The target is the HTH-type transcriptional regulator BetI from Nocardia.

Target sequence: MDADFAERHRSVRAHALGTPRGRLIGAMVECVGARGFSTVTLTDIVGRAHVSRSTFYEHFGNKEHCFIEAVHTGVEIIRTRIAEELAHLPAEVDPRQRLATMISTFCSVVAAEPDFARLILVESLLVGDATAEFRDQAVDHFATLYRNFHDQARAVDPGIPALPDEVIALIPDAIGERTRRVLVREGAHRVPDMAPTFIEFANTVLGLAPVVARV

Starting binder sequence: SFFSFFDSDFMLSLLERYGSLTEEEKELILKIMQNPEYGKEMFNLFLDYVASGQTKEAKKEVLEYAREKS

The two are predicted to dock like this:
Amino acid sequence: MDADFAERHRSVRAHALGTPRGRLIGAMVECVGARGFSTVTLTDIVGRAHVSRSTFYEHFGNKEHCFIEAVHTGVEIIRTRIAEELAHLPAEVDPRQRLATMISTFCSVVAAEPDFARLILVESLLVGDATAEFRDQAVDHFATLYRNFHDQARAVDPGIPALPDEVIALIPDAIGERTRRVLVREGAHRVPDMAPTFIEFANTVLGLAPVVARV
Amino acid sequence: SFFSFFDSDFMLSLLERYGSLTEEEKELILKIMQNPEYGKEMFNLFLDYVASGQTKEAKKEVLEYAREKS
């Protein structure tokens, strides 16, 4: 992760967590990272954030509400960082380079935000129905991005076959689950090592030749 | 909610990457961002256009959405 990437990440993080509400979300994320959501109490959250229980209730109805908003915040940090890194690419860059940039950025943000990553990929699943609609929406949005990359590639090379939406949607499902397993088994710092594999997998499913690659 | 994560200053910062905003445009964004659902939609439009390689259109589309909601 280069110095410019790290600085841009710190800036987005500061925006996300620099308000009074954002500091409570940051406290939730840290507490969940240390203890898991089921054992975190309101006392833990307000103690870490150095605020009163009354201040907590100015922003959230209960700890589950705060947790759900922390999941939303983490997903939007990832999406924002992807948007920023894609926006830094030249306007006419090969669609395959945009795909590789999105996947590499996802992996790098996971490594930069281990507690948010665990909260999104592990704890949100354990909470179940309360986050299910949002998790589905996030995956659907990533599927749309893969659809867009595929459409752009096909505009350049009509020999690339069209694909059903359901096939394209499997890409974010597979990458998400593999990321969860690496996170749990090896740690968030190992997820960037998967980026070449994820890129190759996505290119293979989309019927694309690899970006000019090095072995 | 989504809006409290992406406040008006953050949205203005994102949009200004793609050209300066007039004072009228800034006031419009500030007004519209007070509604969390509109803020969410503006960010989704921004991300979708940037991610699909339509980066120079992203600012225009967000502003058009905001004008429609004003």

All structures and binding effects described here are computed predictions, not laboratory measurements.

## Trial 1

What does F2→D/F43→E/A51→R do to the starting binder? Predicted binding is weaker, so the starting design remains the baseline. In it, F2 rests against target E76, F43 against target R79 and T80, and A51 against target L145. Charging all three may spoil that packing, but the variant cannot be placed reliably.

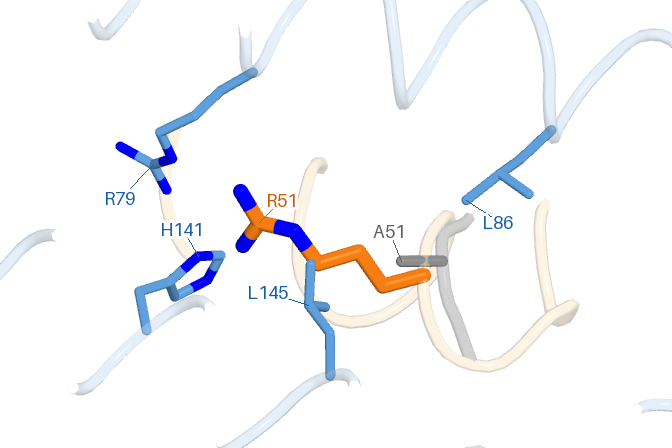
Binder A51→R is overlaid on the earlier pose near target R79, L86 and L145, with the old side chain gray, the new one orange and target residues blue. These views use one predicted model apiece and draw its polar contacts as dashes; the text counts only contacts that most of the models share.

## Trial 2

How does the binder fare with A51→I/S52→Y? It is inferior by the score, and both mutations are dropped. Originally, A51 meets target L145, while S52 touches target N148 and forms a backbone hydrogen bond with target Q152. Larger side chains may not fit here, although the variant's position is too uncertain to tell.

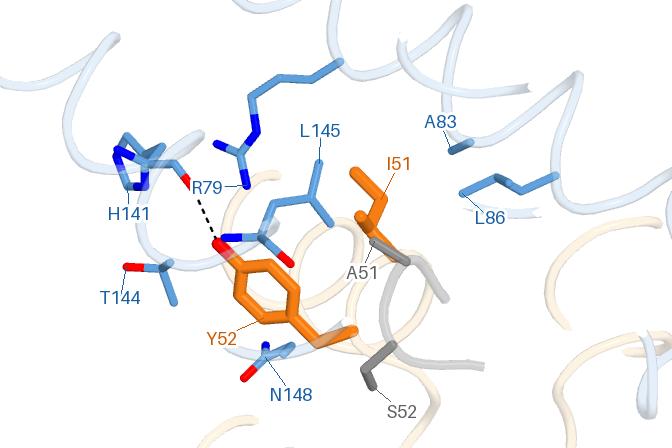
Binder A51→I/S52→Y is shown with target L86, L145 and N148.

## Trial 3

What follows from F6→Y/D7→F/R17→E/N44→S? Predicted binding is much stronger, and this becomes the baseline. The binder shifts, setting Y6 against target V12 and F7 against target E76, where their predecessors only grazed the target. S44 hydrogen-bonds to target R79, as N44 did, and adds a backbone bond to it and a bond to target H141. E17 gives up the contact R17 had with target H88. Added packing and hydrogen bonding plausibly both help, but no mutation is isolated.

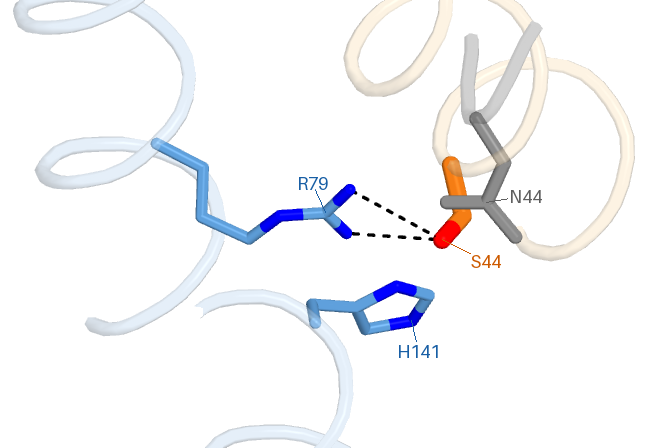
Binder N44→S is shown with target R79 and H141.

## Trial 4

What happens with F3→L/Y6→W/K40→H/L47→Q? The change is computed to be highly unfavorable and is discarded. In the baseline, F3 lies against target A16, I25 and T73, Y6 against target V12, and L47 against target R79, while K40 forms a salt bridge with target E69. Disturbing both contacting helices may be too much, though no dependable pose emerges to show why.

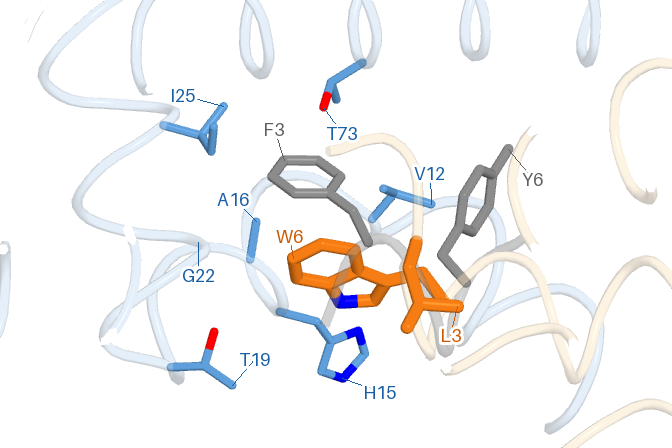
Binder F3→L/Y6→W is overlaid on the earlier pose near target V12, A16, I25 and T73.

## Trial 5

Does Y18→G/L45→I/T55→Y alter the prediction? Predicted binding is weaker, and the baseline stands. These positions have little or no target contact before or after, yet the binder shifts and its F3 leaves target I25 and T73. Glycine may loosen the binder's first helix, but the local contacts offer no explanation.

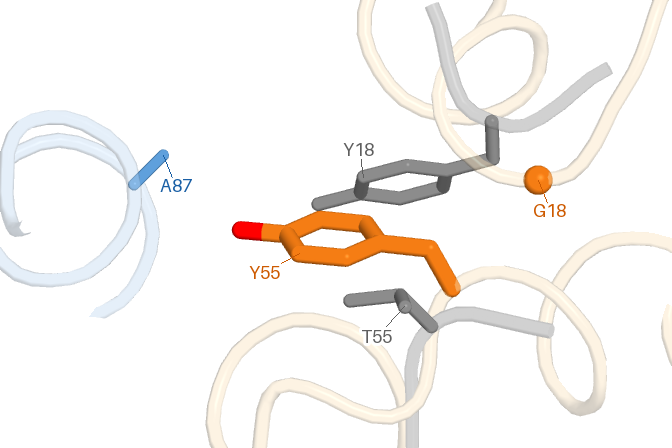
Binder Y18→G/T55→Y is shown near target A87, with the old binder overlaid on the new pose.

## Trial 6

Where does F43→Y/A51→S leave the design? It is superior by the score, and both mutations carry forward. Y43 keeps its ring against target E76 and adds a hydrogen bond to target T80, plausibly through its new hydroxyl. S51, like alanine, touches target L145 and forms a backbone hydrogen bond with target R98. The added bond may explain the gain, though binder F2 and Y6 also repack.

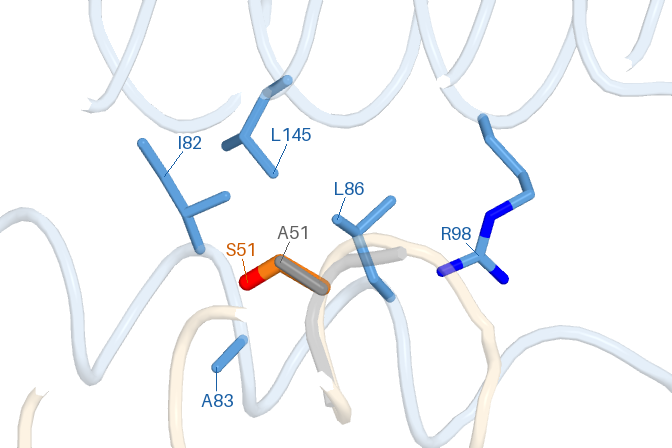
Binder A51→S is shown with target L86, R98 and L145.

## Trial 7

What is the effect of F3→N/K40→R? Predicted binding is about the same, so the baseline is kept. N3 trades the ring's packing for a hydrogen bond to target E76. R40 retains the salt bridge to target E69, adds one to target E76 and hydrogen-bonds to target H72, but approaches the target's positively charged R21. Gains and losses may cancel.

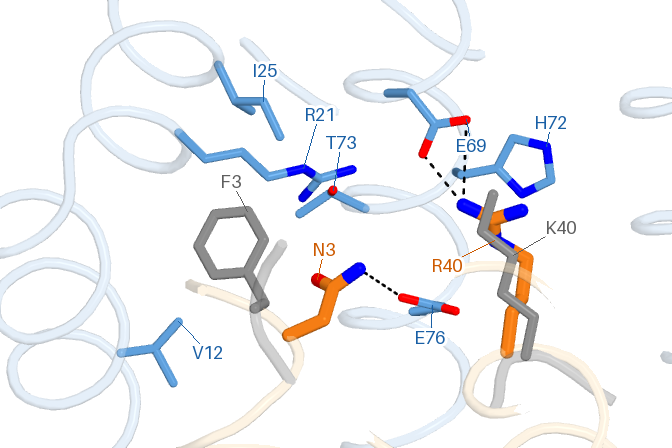
Binder F3→N/K40→R is shown with target R21, E69, H72 and E76.

## Trial 8

How does F2→E/Y6→M/Y18→H compare? It is computed to be favorable and becomes the baseline. F2 lay against target R21, I25, E69 and T73, whereas E2 touches target T19. M6 keeps target V12 and exchanges target T80 and R81 for H15, while binder H18 makes no lasting contact. Binder F3 gains target G22 and I77, suggesting that removing a neighboring ring lets it settle deeper.

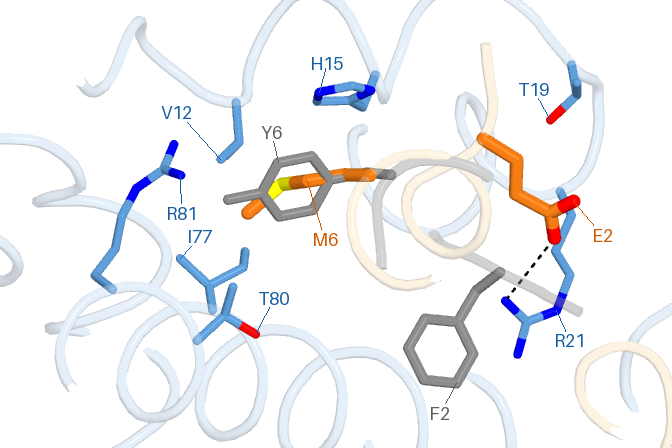
Binder F2→E/Y6→M is shown near target V12, H15 and T19, with the old binder overlaid on the new pose.

## Trial 9

What comes of M6→Y/P36→F? Predicted binding is much weaker, and neither mutation is kept. Y6 retains target V12 and H15 and adds a hydrogen bond to target E84, while F36 newly reaches target R21. However, the binder shifts, and its F3 loses target A16, G22 and I25. That lost packing probably outweighs the additions.

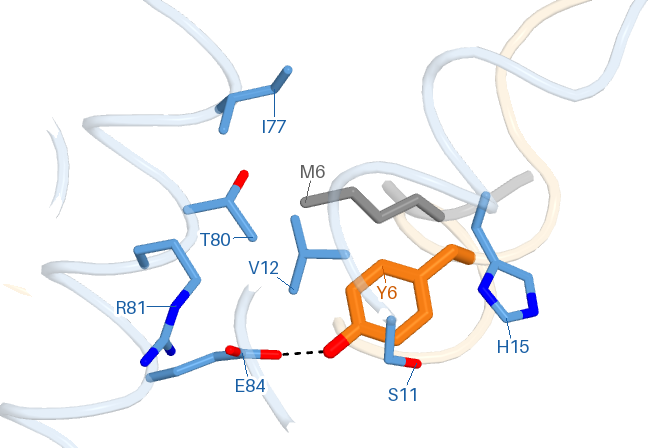
Binder M6→Y is shown with target V12, H15 and E84.

## Trial 10

How does the design respond to S1→M/P36→F/Q54→M? It is inferior by the score, leaving the baseline unchanged. Binder position 1 brushes target R21 instead of T19, F36 again meets target R21, and position 54 still has no stable contact. These contacts do not explain the decline.

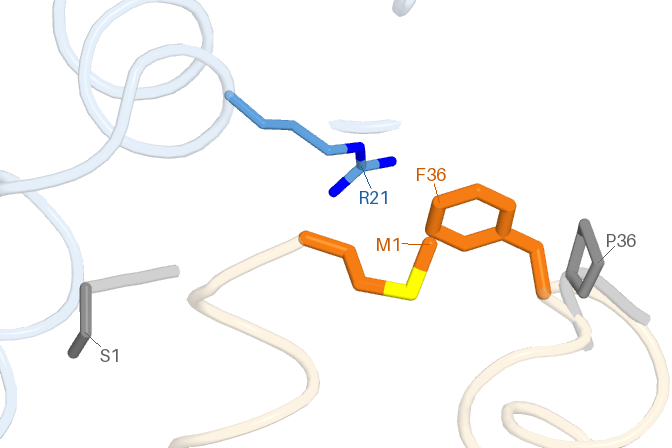
Binder S1→M/P36→F is shown near target R21, with the old binder overlaid on the new pose.

## Trial 11

What does F3→D/M6→Y/E17→K/K40→R bring? The set is computed to be unfavorable and is dropped. Baseline F3 fills a largely nonpolar pocket formed by target V12, H15, A16, G22, I25, T73, I77 and F116. D3 instead hydrogen-bonds to target T19 and pairs with target R21, probably a poor exchange for burying a ring. Y6 loses target V12, K17 has no lasting contact, and R40 repeats its trial 7 interactions.

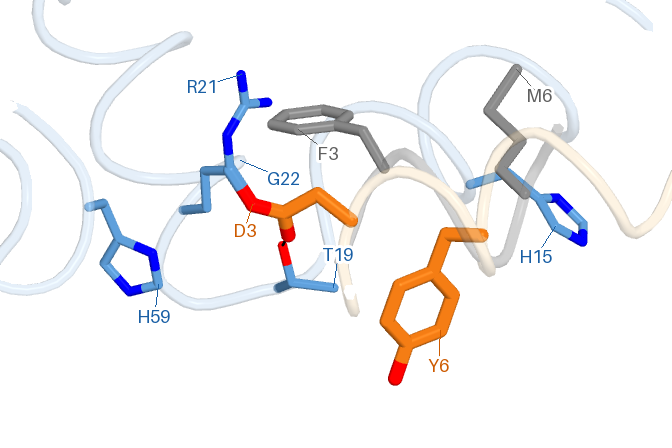
Binder F3→D/M6→Y is shown near target H15, T19 and R21, with the old binder overlaid on the new pose.

## Trial 12

What results from K40→M/D48→Y? Predicted binding is far weaker, so the baseline holds. Salt bridges vanish between binder K40 and target E69 and between binder D48 and target R79. M40 lies against target H72, F134 and Q137, and Y48 against target T144, L145 and N148, hydrogen-bonding to the last. The binder shifts, drawing its F3 away from target A16 and G22. The charge pairs may help hold the helices in register.

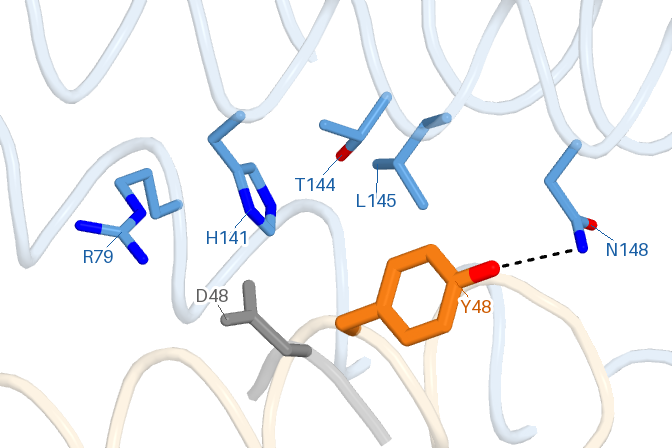
Binder D48→Y is shown with target R79, T144, L145 and N148.

## Trial 13

How does F3→N/M6→Y/K40→R turn out? It is inferior by the score and is set aside. N3 only grazes target R21, and binder F7 loses target I77. Y6 preserves methionine's contacts, and R40 behaves as before. F3→N/K40→R was roughly neutral in trial 7, so the better-buried F3 may now cost more to replace, although Y6 could also contribute.

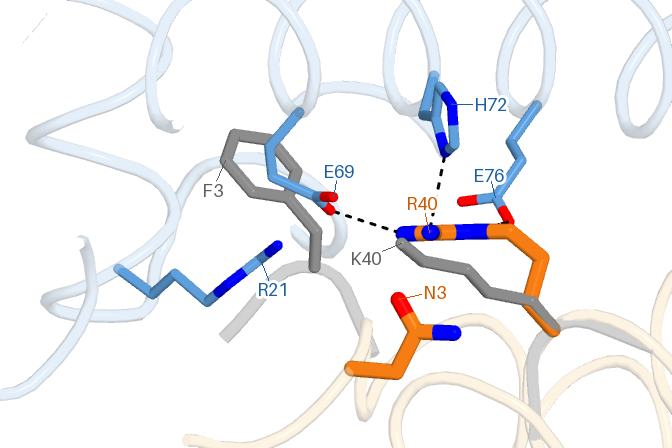
Binder F3→N/K40→R is shown near target R21, E69, H72 and E76, with the old binder overlaid on the new pose.

## Trial 14

What about F3→N/L47→A/D48→W? This combination is computed to be strongly unfavorable and is not retained. It removes the pocket-filling ring along with the packing of L47 and the charge of D48 against target R79. Losing both anchors may explain the result, but there is no reliable pose to inspect.

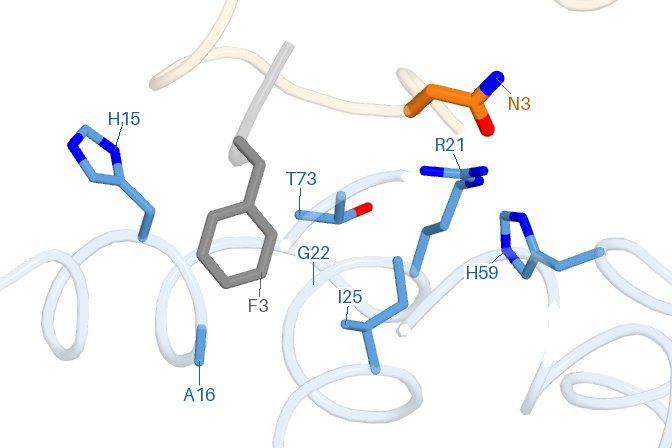
Binder F3→N is overlaid on the earlier pose near target A16, G22, I25 and T73.

## Trial 15

What changes with E2→F/F7→Y/F10→Y/S51→A? Predicted binding is much weaker, and the baseline stays. F2 enters the pocket around target A16, G22, I25 and T73, while F3 loses target G22. Y7 leaves target E76 and I77 for V12 and a hydrogen bond to target H9, and Y10 swaps target A83 for R8. A51 keeps serine's contacts. Competing rings or poorly accommodated hydroxyls could be responsible.

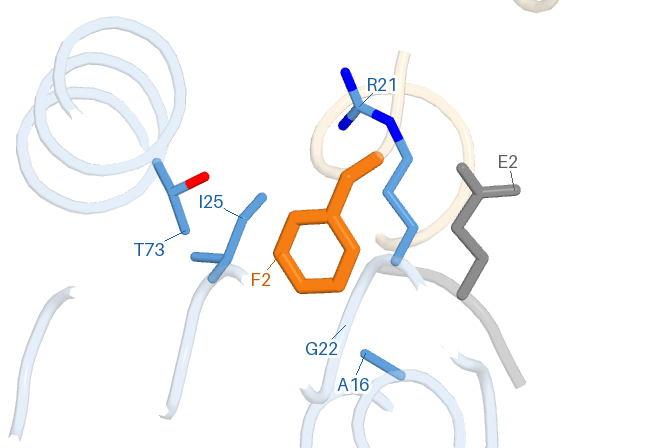
Binder E2→F is shown near target A16, G22, I25 and T73, with the old binder overlaid on the new pose.

## What the predictions favor

The best design comes from trial 8, with predicted binding much stronger than at the start. It carries F2→E/F6→M/D7→F/R17→E/Y18→H/F43→Y/N44→S/A51→S.

Final binder sequence: SEFSFMFSDFMLSLLEEHGSLTEEEKELILKIMQNPEYGKEMYSLFLDYVSSGQTKEAKKEVLEYAREKS

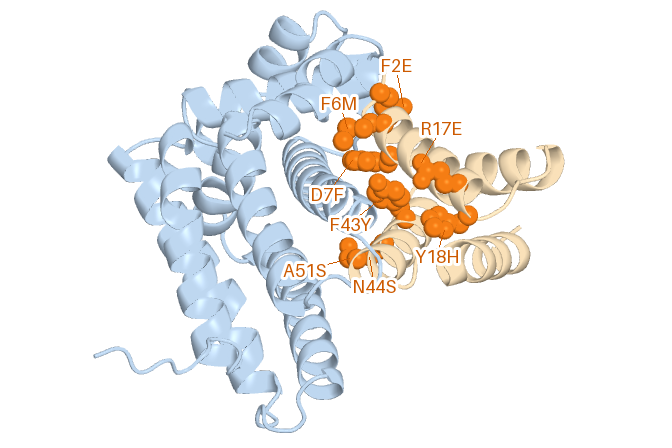
The final complex has the target in pale blue and the binder in pale orange, with side chains that differ from the start as orange spheres.

The predictions favor a nonpolar face on the binder's first helix. F3 fills the pocket around target A16, I25 and I77, M6 covers target V12 and H15, F7 and F10 flank target T80, and L14 meets target A87.

On the third helix, they favor complementary charges and hydrogen bonds: binder K40 with target E69, binder Y43 with target T80, and binder S44 and D48 with target R79, against which binder L47 also packs. Binder V50 covers target A83, and small residues appear to suit positions 51 and 52, beside target L145 and N148.

Because mutations come in groups, individual preferences remain inferences. The predictions argue against a polar residue at binder position 3, a competing ring at 2, phenylalanine at 36, bulk at 51 and 52, and removing both salt bridges. New contacts that come with displacing F3 from its pocket do not bring stronger predicted binding.